Antibody Fv design against a Bacillaceae helix-turn-helix protein

Target, a helix-turn-helix protein from Bacillaceae (possibly one domain of it): MRQKEKSNQFAIFLYNARLERGWSLREAGMRTGLEPSYINRLERGKRINPSVSTIQSLAVAFQVEMIDLAELVLQTLEKEKNNH

Starting Fv, numbered sequentially along the heavy (H:) and light (L:) chains, with unprefixed residues reserved for the target: VH: DVQLQESGPGLVKPSQSLSLTCSVTGYSITSYYRWSWIRQFPGNKLEWMGYINFEGSTIFNPSLKSRFSITRDTSKNQFFLKLNSVTTEDTATYYCTRDKSPSWADAFWGQGTSVTVSS VL: DIQLTQTTSSLSASLGDRVTISCRASQDFGNLFNWYQQKPDGTVKLLIYYTDLLASGVPSRFTASGSGRDYSLAISNLEQEDIATYFCQQRHGGLNTFGGGTKLEIK

Structure prediction before any mutation:
């Protein structure tokens, strides 16, 4: 994981949550209903503004509260705006 | 406020099983979060052993041998560590913790319970 | 495998000083990096999570930073209550390792 991507707390959460479970990107895709390539982009910080329904799908699959994950996304968005 | 309290025997003989209880008050272990066991050896080294989450799923430290289990009793709001075939190397202070989701940081710790493995 | 090294095992400073505690990871596994305070009575408190985010109720005189393999905790304006041992922790997937601790004494 590159240095820039490590400041994105949402991406960091997703990557480590998947690794902790031993899930491949394909398995994460099956559990979330999301495309594996999209999950990969989220984990790499290439997509930082997922829809509310996407956040909900992730929250259910990774067993976290929707609001906690949404706050992490918002913190990521604020950090990315302040870095521009 | 959530409080965690470890309990169990202070002294265990080699080859026996060690059973520890974490009693949780102020929050239901089935509502949210990950509930972990961490031990501290003489000389201060800390070792994360694993967790049981609010849905009952477990994750264990992959660098430890599978000599232990983590279980729970939701009716008593307790979770447990059972470590089989202990040796003197299992002498430690044992802590139970609750995380700060979704960060994997251990935000709440019990006071710890000392366990000595000695003949 | 994560290995964390806190090369300074013991550190002595005066009230009002600023100290820095270092932690070096064996590999660059990223920013899931936390700091804990263990008081002499064994009580443990989370100070910092995600490298530099302050935990609830922690005074702003605690700050932290780091990237790559090198991480640090800074404590400014030292107070008597800061007598403790400080541990770093890094997580990467299912890997979870603590540093060996740095004991802070105030004279």
């Amino acid at each position: 994981m590159r240095q820039k991507e490590k400041s994105n707390q949402f991406a960091i959460f997703l990557y480590n949550a998947r690794l902790e479970r031993g899930w491949s990107l394909r398995e994460a895709g099956m559990r979330t209903g999301l495309e594996p390539s999209y999950i990969n982009r989220l984990e790499r910080g290439k997509r930082i503004n997922p829809s509310v329904s996407t956040i909900q799908s992730l929250a259910v699959a990774f067993q976290v509260e929707m609001i906690d994950l949404a706050e992490l996304v918002l913190q990521t968005l604020e950090k990315e705006k302040n870095n521009h | 406020d959530v409080q965690l309290q470890e309990s169990g025997p202070g002294l265990v003989k080699p080859s026996q099983s060690l059973s520890l209880t974490c009693s949780v008050t102020g929050y239901s272990i089935t509502s949210y979060y990950r509930w972990s066991w961490i031990r501290q050896f003489p000389g201060n080294k800390l070792e994360w052993m694993g967790y049981i989450n609010f849905e009952g799923s477990t994750i264990f430290n992959p660098s430890l041998k599978s000599r232990f289990s983590i279980t729970r009793d939701t009716s008593k709001n307790q979770f447990f560590l059972k470590l089989n075939s202990v040796t003197t190397e299992d002498t430690a202070t044992y802590y139970c913790t609750r995380d700060k989701s979704p960060s994997w940081a251990d935000a709440f710790w019990g006071q710890g319970t000392s366990v000595t493995v000695s003949s | 495998d994560i290995q964390l090294t806190q090369t300074t095992s013991s550190l002595s400073a005066s009230l009002g000083d600023r100290v820095t505690i270092s932690c070096r990871a064996s590999q660059d596994f990223g920013n899931l990096f936390n700091w804990y305070q263990q008081k002499p009575d064994g009580t443990v408190k989370l100070l910092i999570y995600y490298t530099d985010l302050l935990a609830s109720g922690v005074p702003s005189r605690f700050t932290a930073s780091g990237s790559g393999r090198d991480y640090s905790l800074a404590i400014s304006n030292l107070e008597q209550e800061d007598i403790a041992t400080y541990f770093c922790q890094q997580r990467h997937g299912g890997l979870n390792t603590f540093g060996g601790g740095t004991k802070l004494e105030i004279k």

All structures here are predicted, and every binding outcome is computed from them rather than measured.

(1) With H:p.Ser101Lys, computed binding goes down sharply. In CDR-H3, H:Ser101 only grazes the target's Val64 and Asp68, and the lysine mutant cannot be docked reliably. A positive charge near Asp68 looks attractive, but the long side chain may not fit. The starting design remains the running best.

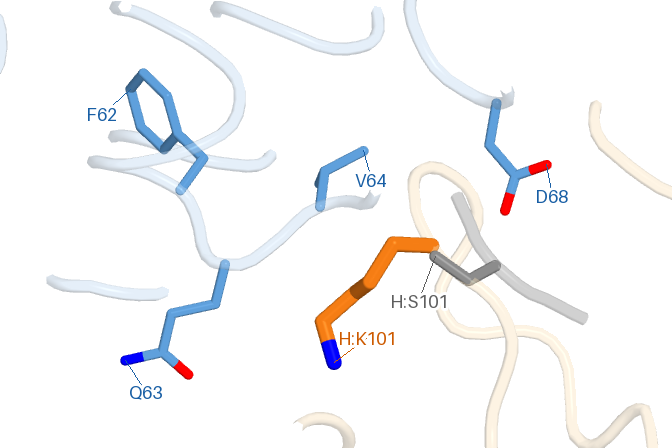
H:p.Ser101Lys beside Phe62, Gln63, Val64 and Asp68, with the old side chain gray, the new one orange and target residues blue. Dashes in these pictures mark polar contacts in a single prediction; the description keeps to bonds found in a majority of the models.

(2) L:p.Gly30Arg is expected to enhance affinity. The CDR-L1 glycine makes no lasting contact. Arginine lies against Tyr15, hydrogen-bonds to Asn16 through its backbone and reaches the backbone of Glu43 with its side chain. L:Phe29 gains a backbone hydrogen bond to Lys6, while L:His92 leaves Tyr15. A long stem with a polar tip probably suits this site because it can both pack and bond. This mutant becomes the running best.

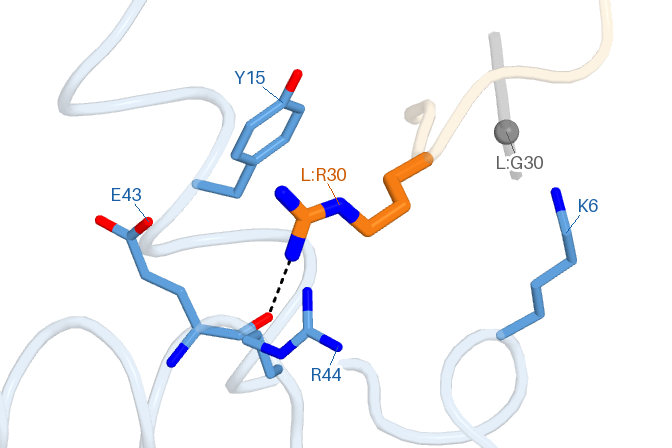
L:p.Gly30Arg with Lys6, Tyr15, Glu43 and Arg44.

(3) The pair H:p.Ser101Arg and L:p.Gly93Ser underperforms badly in silico. Beforehand, H:Ser101 brushes Val64 and Asp68, and the backbone of L:Gly93 in CDR-L3 bonds to Asn16. Afterwards there is no trustworthy pose to inspect. The result echoes that of lysine at H:101, although either substitution could be responsible.

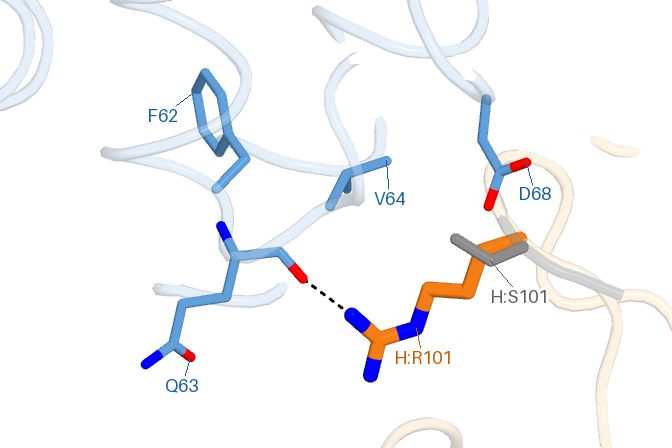
H:p.Ser101Arg near Phe62, Gln63, Val64 and Asp68.

(4) L:p.Gly93Leu is expected to reduce affinity. Leucine rests on Leu19 but gives up the backbone bond to Asn16. L:Leu32 also loses Asn16, and the bonds from H:Tyr51 to Glu20 and L:Phe29 to Lys6 disappear. New CDR-L2 contacts apparently do not compensate. Glycine may allow a close approach or loop shape that a side chain disturbs.

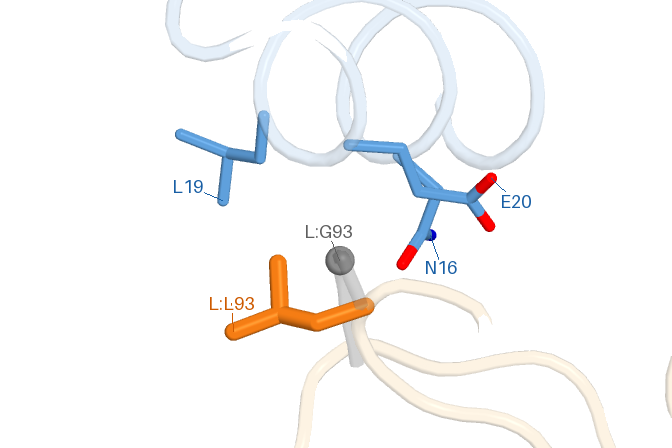
L:p.Gly93Leu with Asn16, Leu19 and Glu20.

(5) Computed binding goes down steeply for L:p.Phe29Trp with L:p.Gly93Tyr. Both original residues bond through their backbones, L:Phe29 to Lys6 and L:Gly93 to Asn16, and the mutant has no dependable pose. Larger rings could distort either loop, and the two effects cannot be separated.

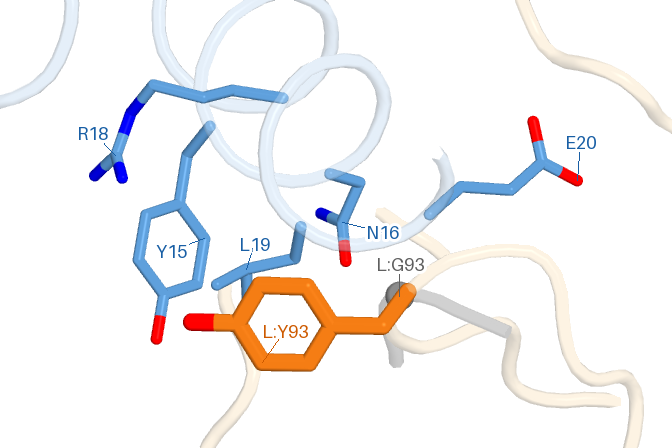
L:p.Gly93Tyr laid onto the earlier design's pose, with Tyr15, Asn16, Arg18, Leu19 and Glu20.

(6) Together, H:p.Pro102Val and L:p.Leu32Ile outperform the running best in silico. In CDR-H3, valine keeps proline's contacts with Phe13, Asp68 and Leu72 and adds Val64 and Leu69, a largely hydrophobic patch suited to a branched aliphatic group. In CDR-L1, isoleucine sits on Ile12 and Asn16 just as leucine does. H:Tyr32 trades its bond to the Glu65 backbone for packing on Gln63. The broader valine contact is suggestive but does not establish which substitution helps. Both are carried forward.

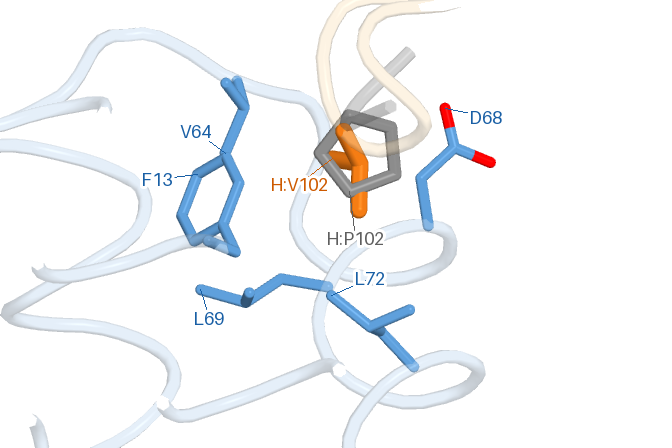
H:p.Pro102Val among Phe13, Val64, Asp68, Leu69 and Leu72.

(7) L:p.Asn31Tyr leaves computed binding essentially unchanged. Either residue at this CDR-L1 position merely skims Ile12 and Asn16, so the ring adds little. L:His92 gains a hydrogen bond to Tyr15, while L:Asp28, L:Phe29 and L:Gly68 lose polar links to Lys6. The contacts do not explain why those losses cost so little. Asparagine stays.

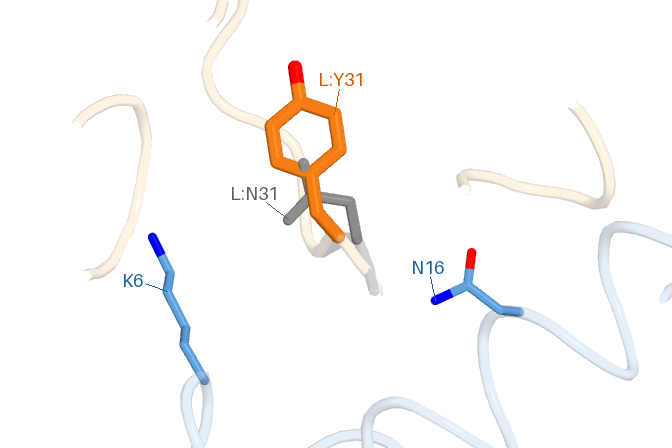
L:p.Asn31Tyr beside Lys6 and Asn16.

(8) L:p.Arg30Ser underperforms in silico. Serine hydrogen-bonds to Asn16 but no longer reaches Tyr15 or the Glu43 backbone. The same links to Lys6 vanish as in mutant 7, where their loss is tolerated, so arginine's own contacts are the likelier explanation. Arginine is retained.

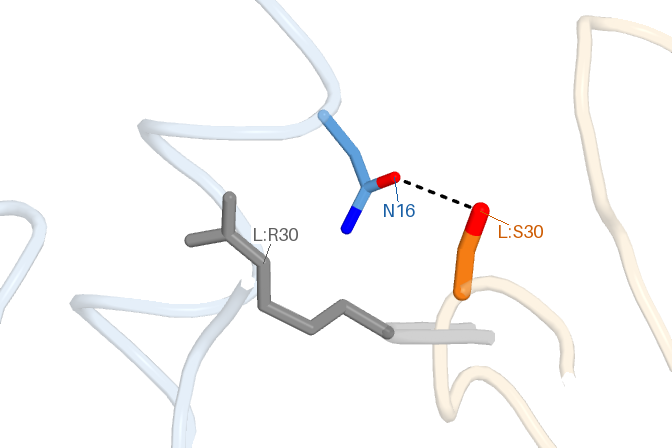
L:p.Arg30Ser near Asn16, with the old binder laid onto the new pose.

(9) Combining L:p.Arg30Tyr with L:p.Gly94Phe is expected to reduce affinity. Tyrosine preserves the Tyr15 packing and the backbone bond to Asn16, but not the bond to Glu43. At L:94 in CDR-L3, phenylalanine hardly meets Glu20 any more than glycine does. The missing Glu43 bond may matter, though an indirect cost from replacing the glycine is also possible.

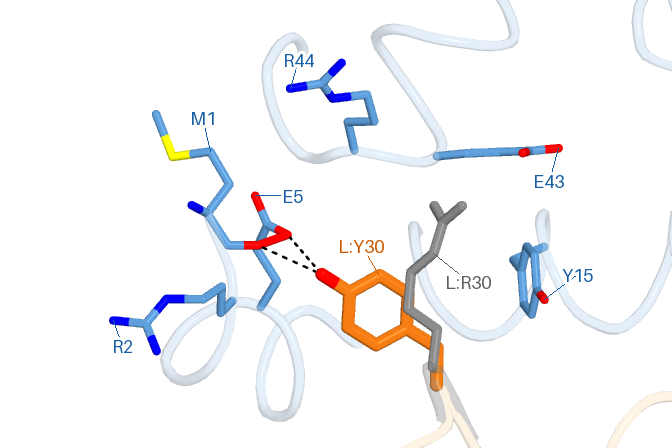
L:p.Arg30Tyr with Met1, Arg2, Glu5, Tyr15, Glu43 and Arg44.

(10) Computed binding goes up with H:p.Trp104Tyr and L:p.Leu53Ala. In CDR-H3, tryptophan covers Phe13, Asn16, Ala17 and Glu20. Tyrosine gives up Asn16 but adds a hydrogen bond to Glu20, plausibly matching a surface that is part nonpolar and part acidic. In CDR-L2, leucine's packing on Gln9 shrinks to alanine's faint contact with Gln9 and Lys79. H:Tyr32 bonds to Asp68 and the Glu65 backbone, whereas H:Arg34 loses its Glu20 salt bridge and sits near the like-charged Arg21. Neither substitution can be credited alone, and both join the running best.

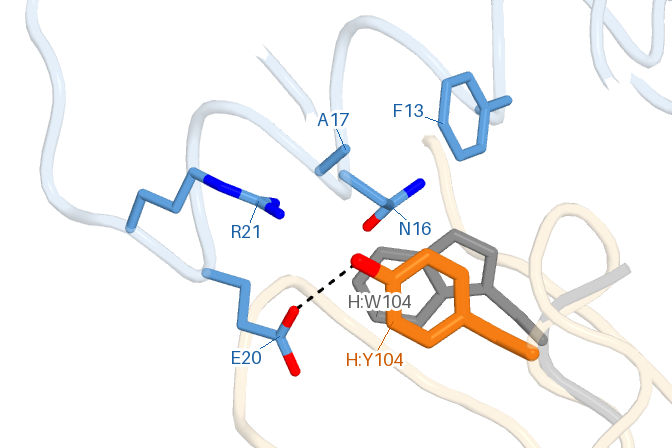
H:p.Trp104Tyr with Phe13, Asn16, Ala17, Glu20 and Arg21.

(11) L:p.Arg30Phe plus L:p.Gly93Arg is expected to reduce affinity greatly. Phenylalanine retains Tyr15 but loses arginine's packing on Met1 and its bonds to Asn16 and Glu43. Arginine at L:93 just brushes Leu19 and forfeits glycine's bond to Asn16. Removing both backbone links to Asn16 may explain the severity, despite relieving the like-charge proximity of L:Arg30 to Arg44.

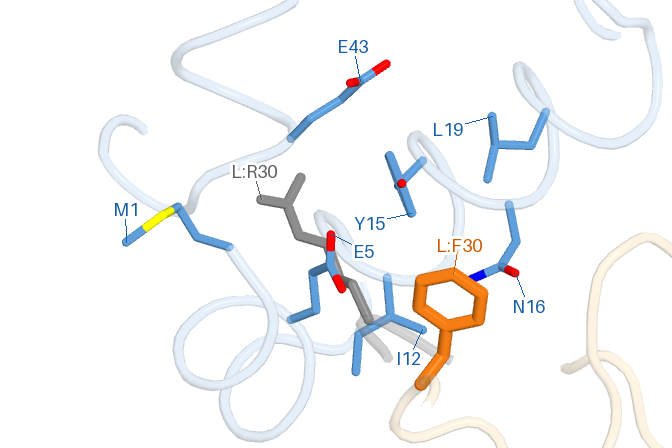
L:p.Arg30Phe with Met1, Glu5, Ile12, Tyr15, Asn16, Leu19 and Glu43.

(12) The mutant carrying H:p.Phe54Ser and L:p.Ile32Leu underperforms in silico. In CDR-H2, a marginal contact with Gln63 disappears, while the restored leucine meets Ile12 and Asn16 as isoleucine does. H:Tyr32 loses its bonds to Glu65 and Asp68, and H:Arg34 regains its Glu20 salt bridge. The direct contacts explain little, so a small shift of the whole interface may be involved.

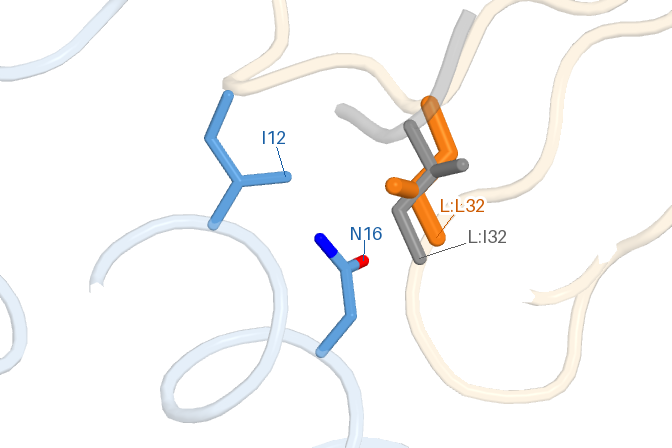
L:p.Ile32Leu against Ile12 and Asn16.

(13) H:p.Val102Ala with L:p.Asn31Ala performs about level with the running best in silico, and is not adopted. At H:102, alanine loses Val64 but still meets Phe13, Asp68 and Leu72. At L:31, the contact with Ile12 and Asn16 remains slight. Valine's extra reach thus seems dispensable here, a reason for caution about crediting it in mutant 6.

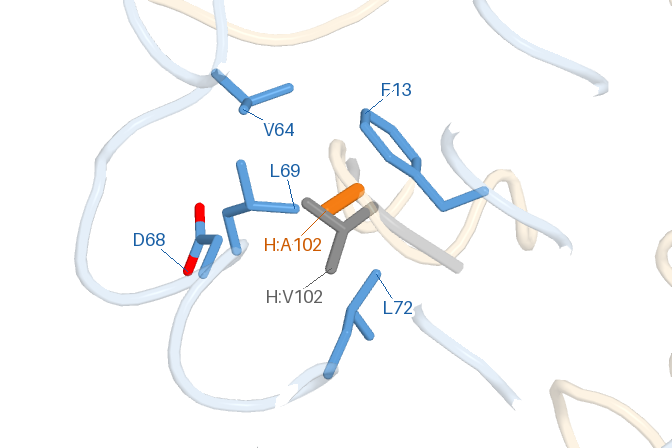
H:p.Val102Ala among Phe13, Val64, Asp68, Leu69 and Leu72.

(14) For L:p.Phe29Leu with L:p.Arg91Tyr, computed binding goes down. Leucine keeps the backbone bond to Lys6. In CDR-L3, tyrosine replaces the Glu20 salt bridge with a neutral hydrogen bond and packing on Asn16 and Glu20. H:Tyr104 also loses Ala17, and L:Ile32 loses Ile12. With H:Arg34 already disengaged, Glu20 is left without a charged partner, a plausible cause, though the change at L:29 may contribute.

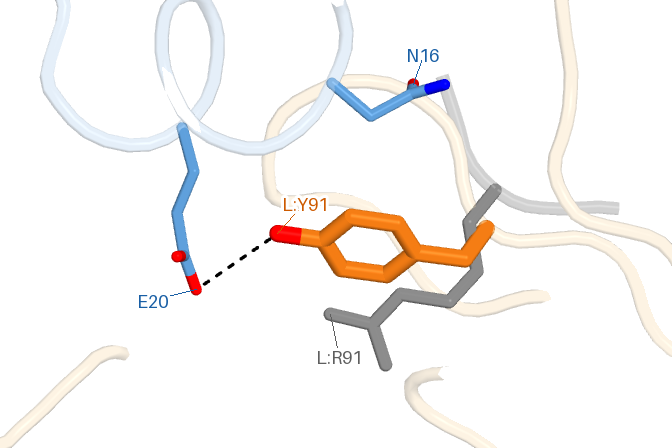
L:p.Arg91Tyr beside Asn16 and Glu20.

(15) H:p.Tyr104Leu together with L:p.Tyr49Phe is expected to reduce affinity. Leucine touches only Phe13, abandoning Ala17 and both the packing and the bond at Glu20. At framework position L:49, removing the hydroxyl removes a hydrogen bond to Gln75. H:Arg34 recovers its Glu20 salt bridge, apparently without making up the difference. Either lost tyrosine could account for the decline.

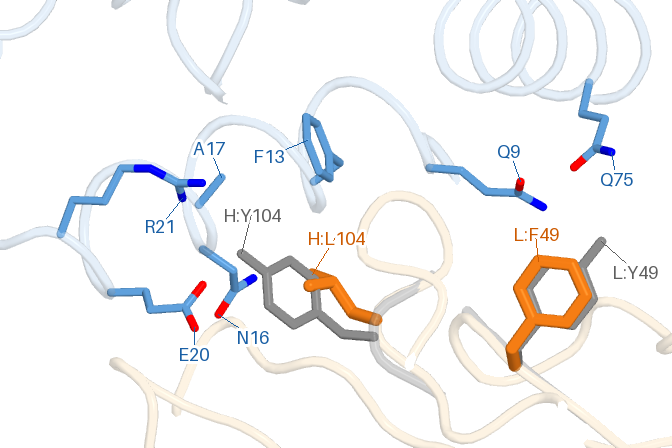
H:p.Tyr104Leu and L:p.Tyr49Phe with Gln9, Phe13, Asn16, Ala17, Glu20, Arg21 and Gln75.

The overall best is mutant 10, which carries H:p.Pro102Val, H:p.Trp104Tyr, L:p.Gly30Arg, L:p.Leu32Ile and L:p.Leu53Ala. It far outperforms the starting design in silico, with a confidently predicted interface.

Final Fv: VH: DVQLQESGPGLVKPSQSLSLTCSVTGYSITSYYRWSWIRQFPGNKLEWMGYINFEGSTIFNPSLKSRFSITRDTSKNQFFLKLNSVTTEDTATYYCTRDKSVSYADAFWGQGTSVTVSS VL: DIQLTQTTSSLSASLGDRVTISCRASQDFRNIFNWYQQKPDGTVKLLIYYTDALASGVPSRFTASGSGRDYSLAISNLEQEDIATYFCQQRHGGLNTFGGGTKLEIK

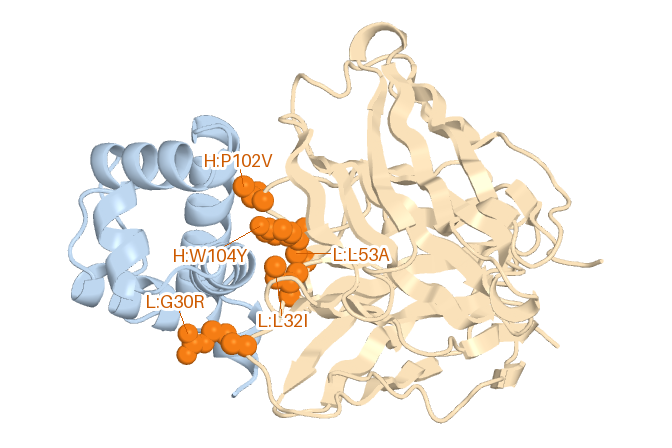
The final complex, target pale blue and binder pale orange, with side chains that differ from the start as orange spheres.

Against this target, the predictions favor a binder that grips the helix running from Lys6 to Glu20 and covers the neighboring patch of Val64, Asp68 and Leu72. The clearest preferences, each supported by single substitutions, are arginine at L:30, reaching Tyr15 and the Glu43 backbone, and glycine at L:93, bonding to Asn16.

With less certainty, they favor a positive partner for Glu20 at L:91, an aromatic hydrogen-bond donor at H:104, a small nonpolar residue at H:102 and isoleucine at L:32 against Ile12. Tyrosines at H:32, H:51, L:49 and L:50 also carry the modelled interface, although none is tested alone. L:31 accepts both small and large side chains.

The predictions argue against long basic residues at H:101, side chains at L:93, and short or aromatic replacements for L:Arg30. They also caution against giving up hydrogen bonds or salt bridges for nonpolar contact alone.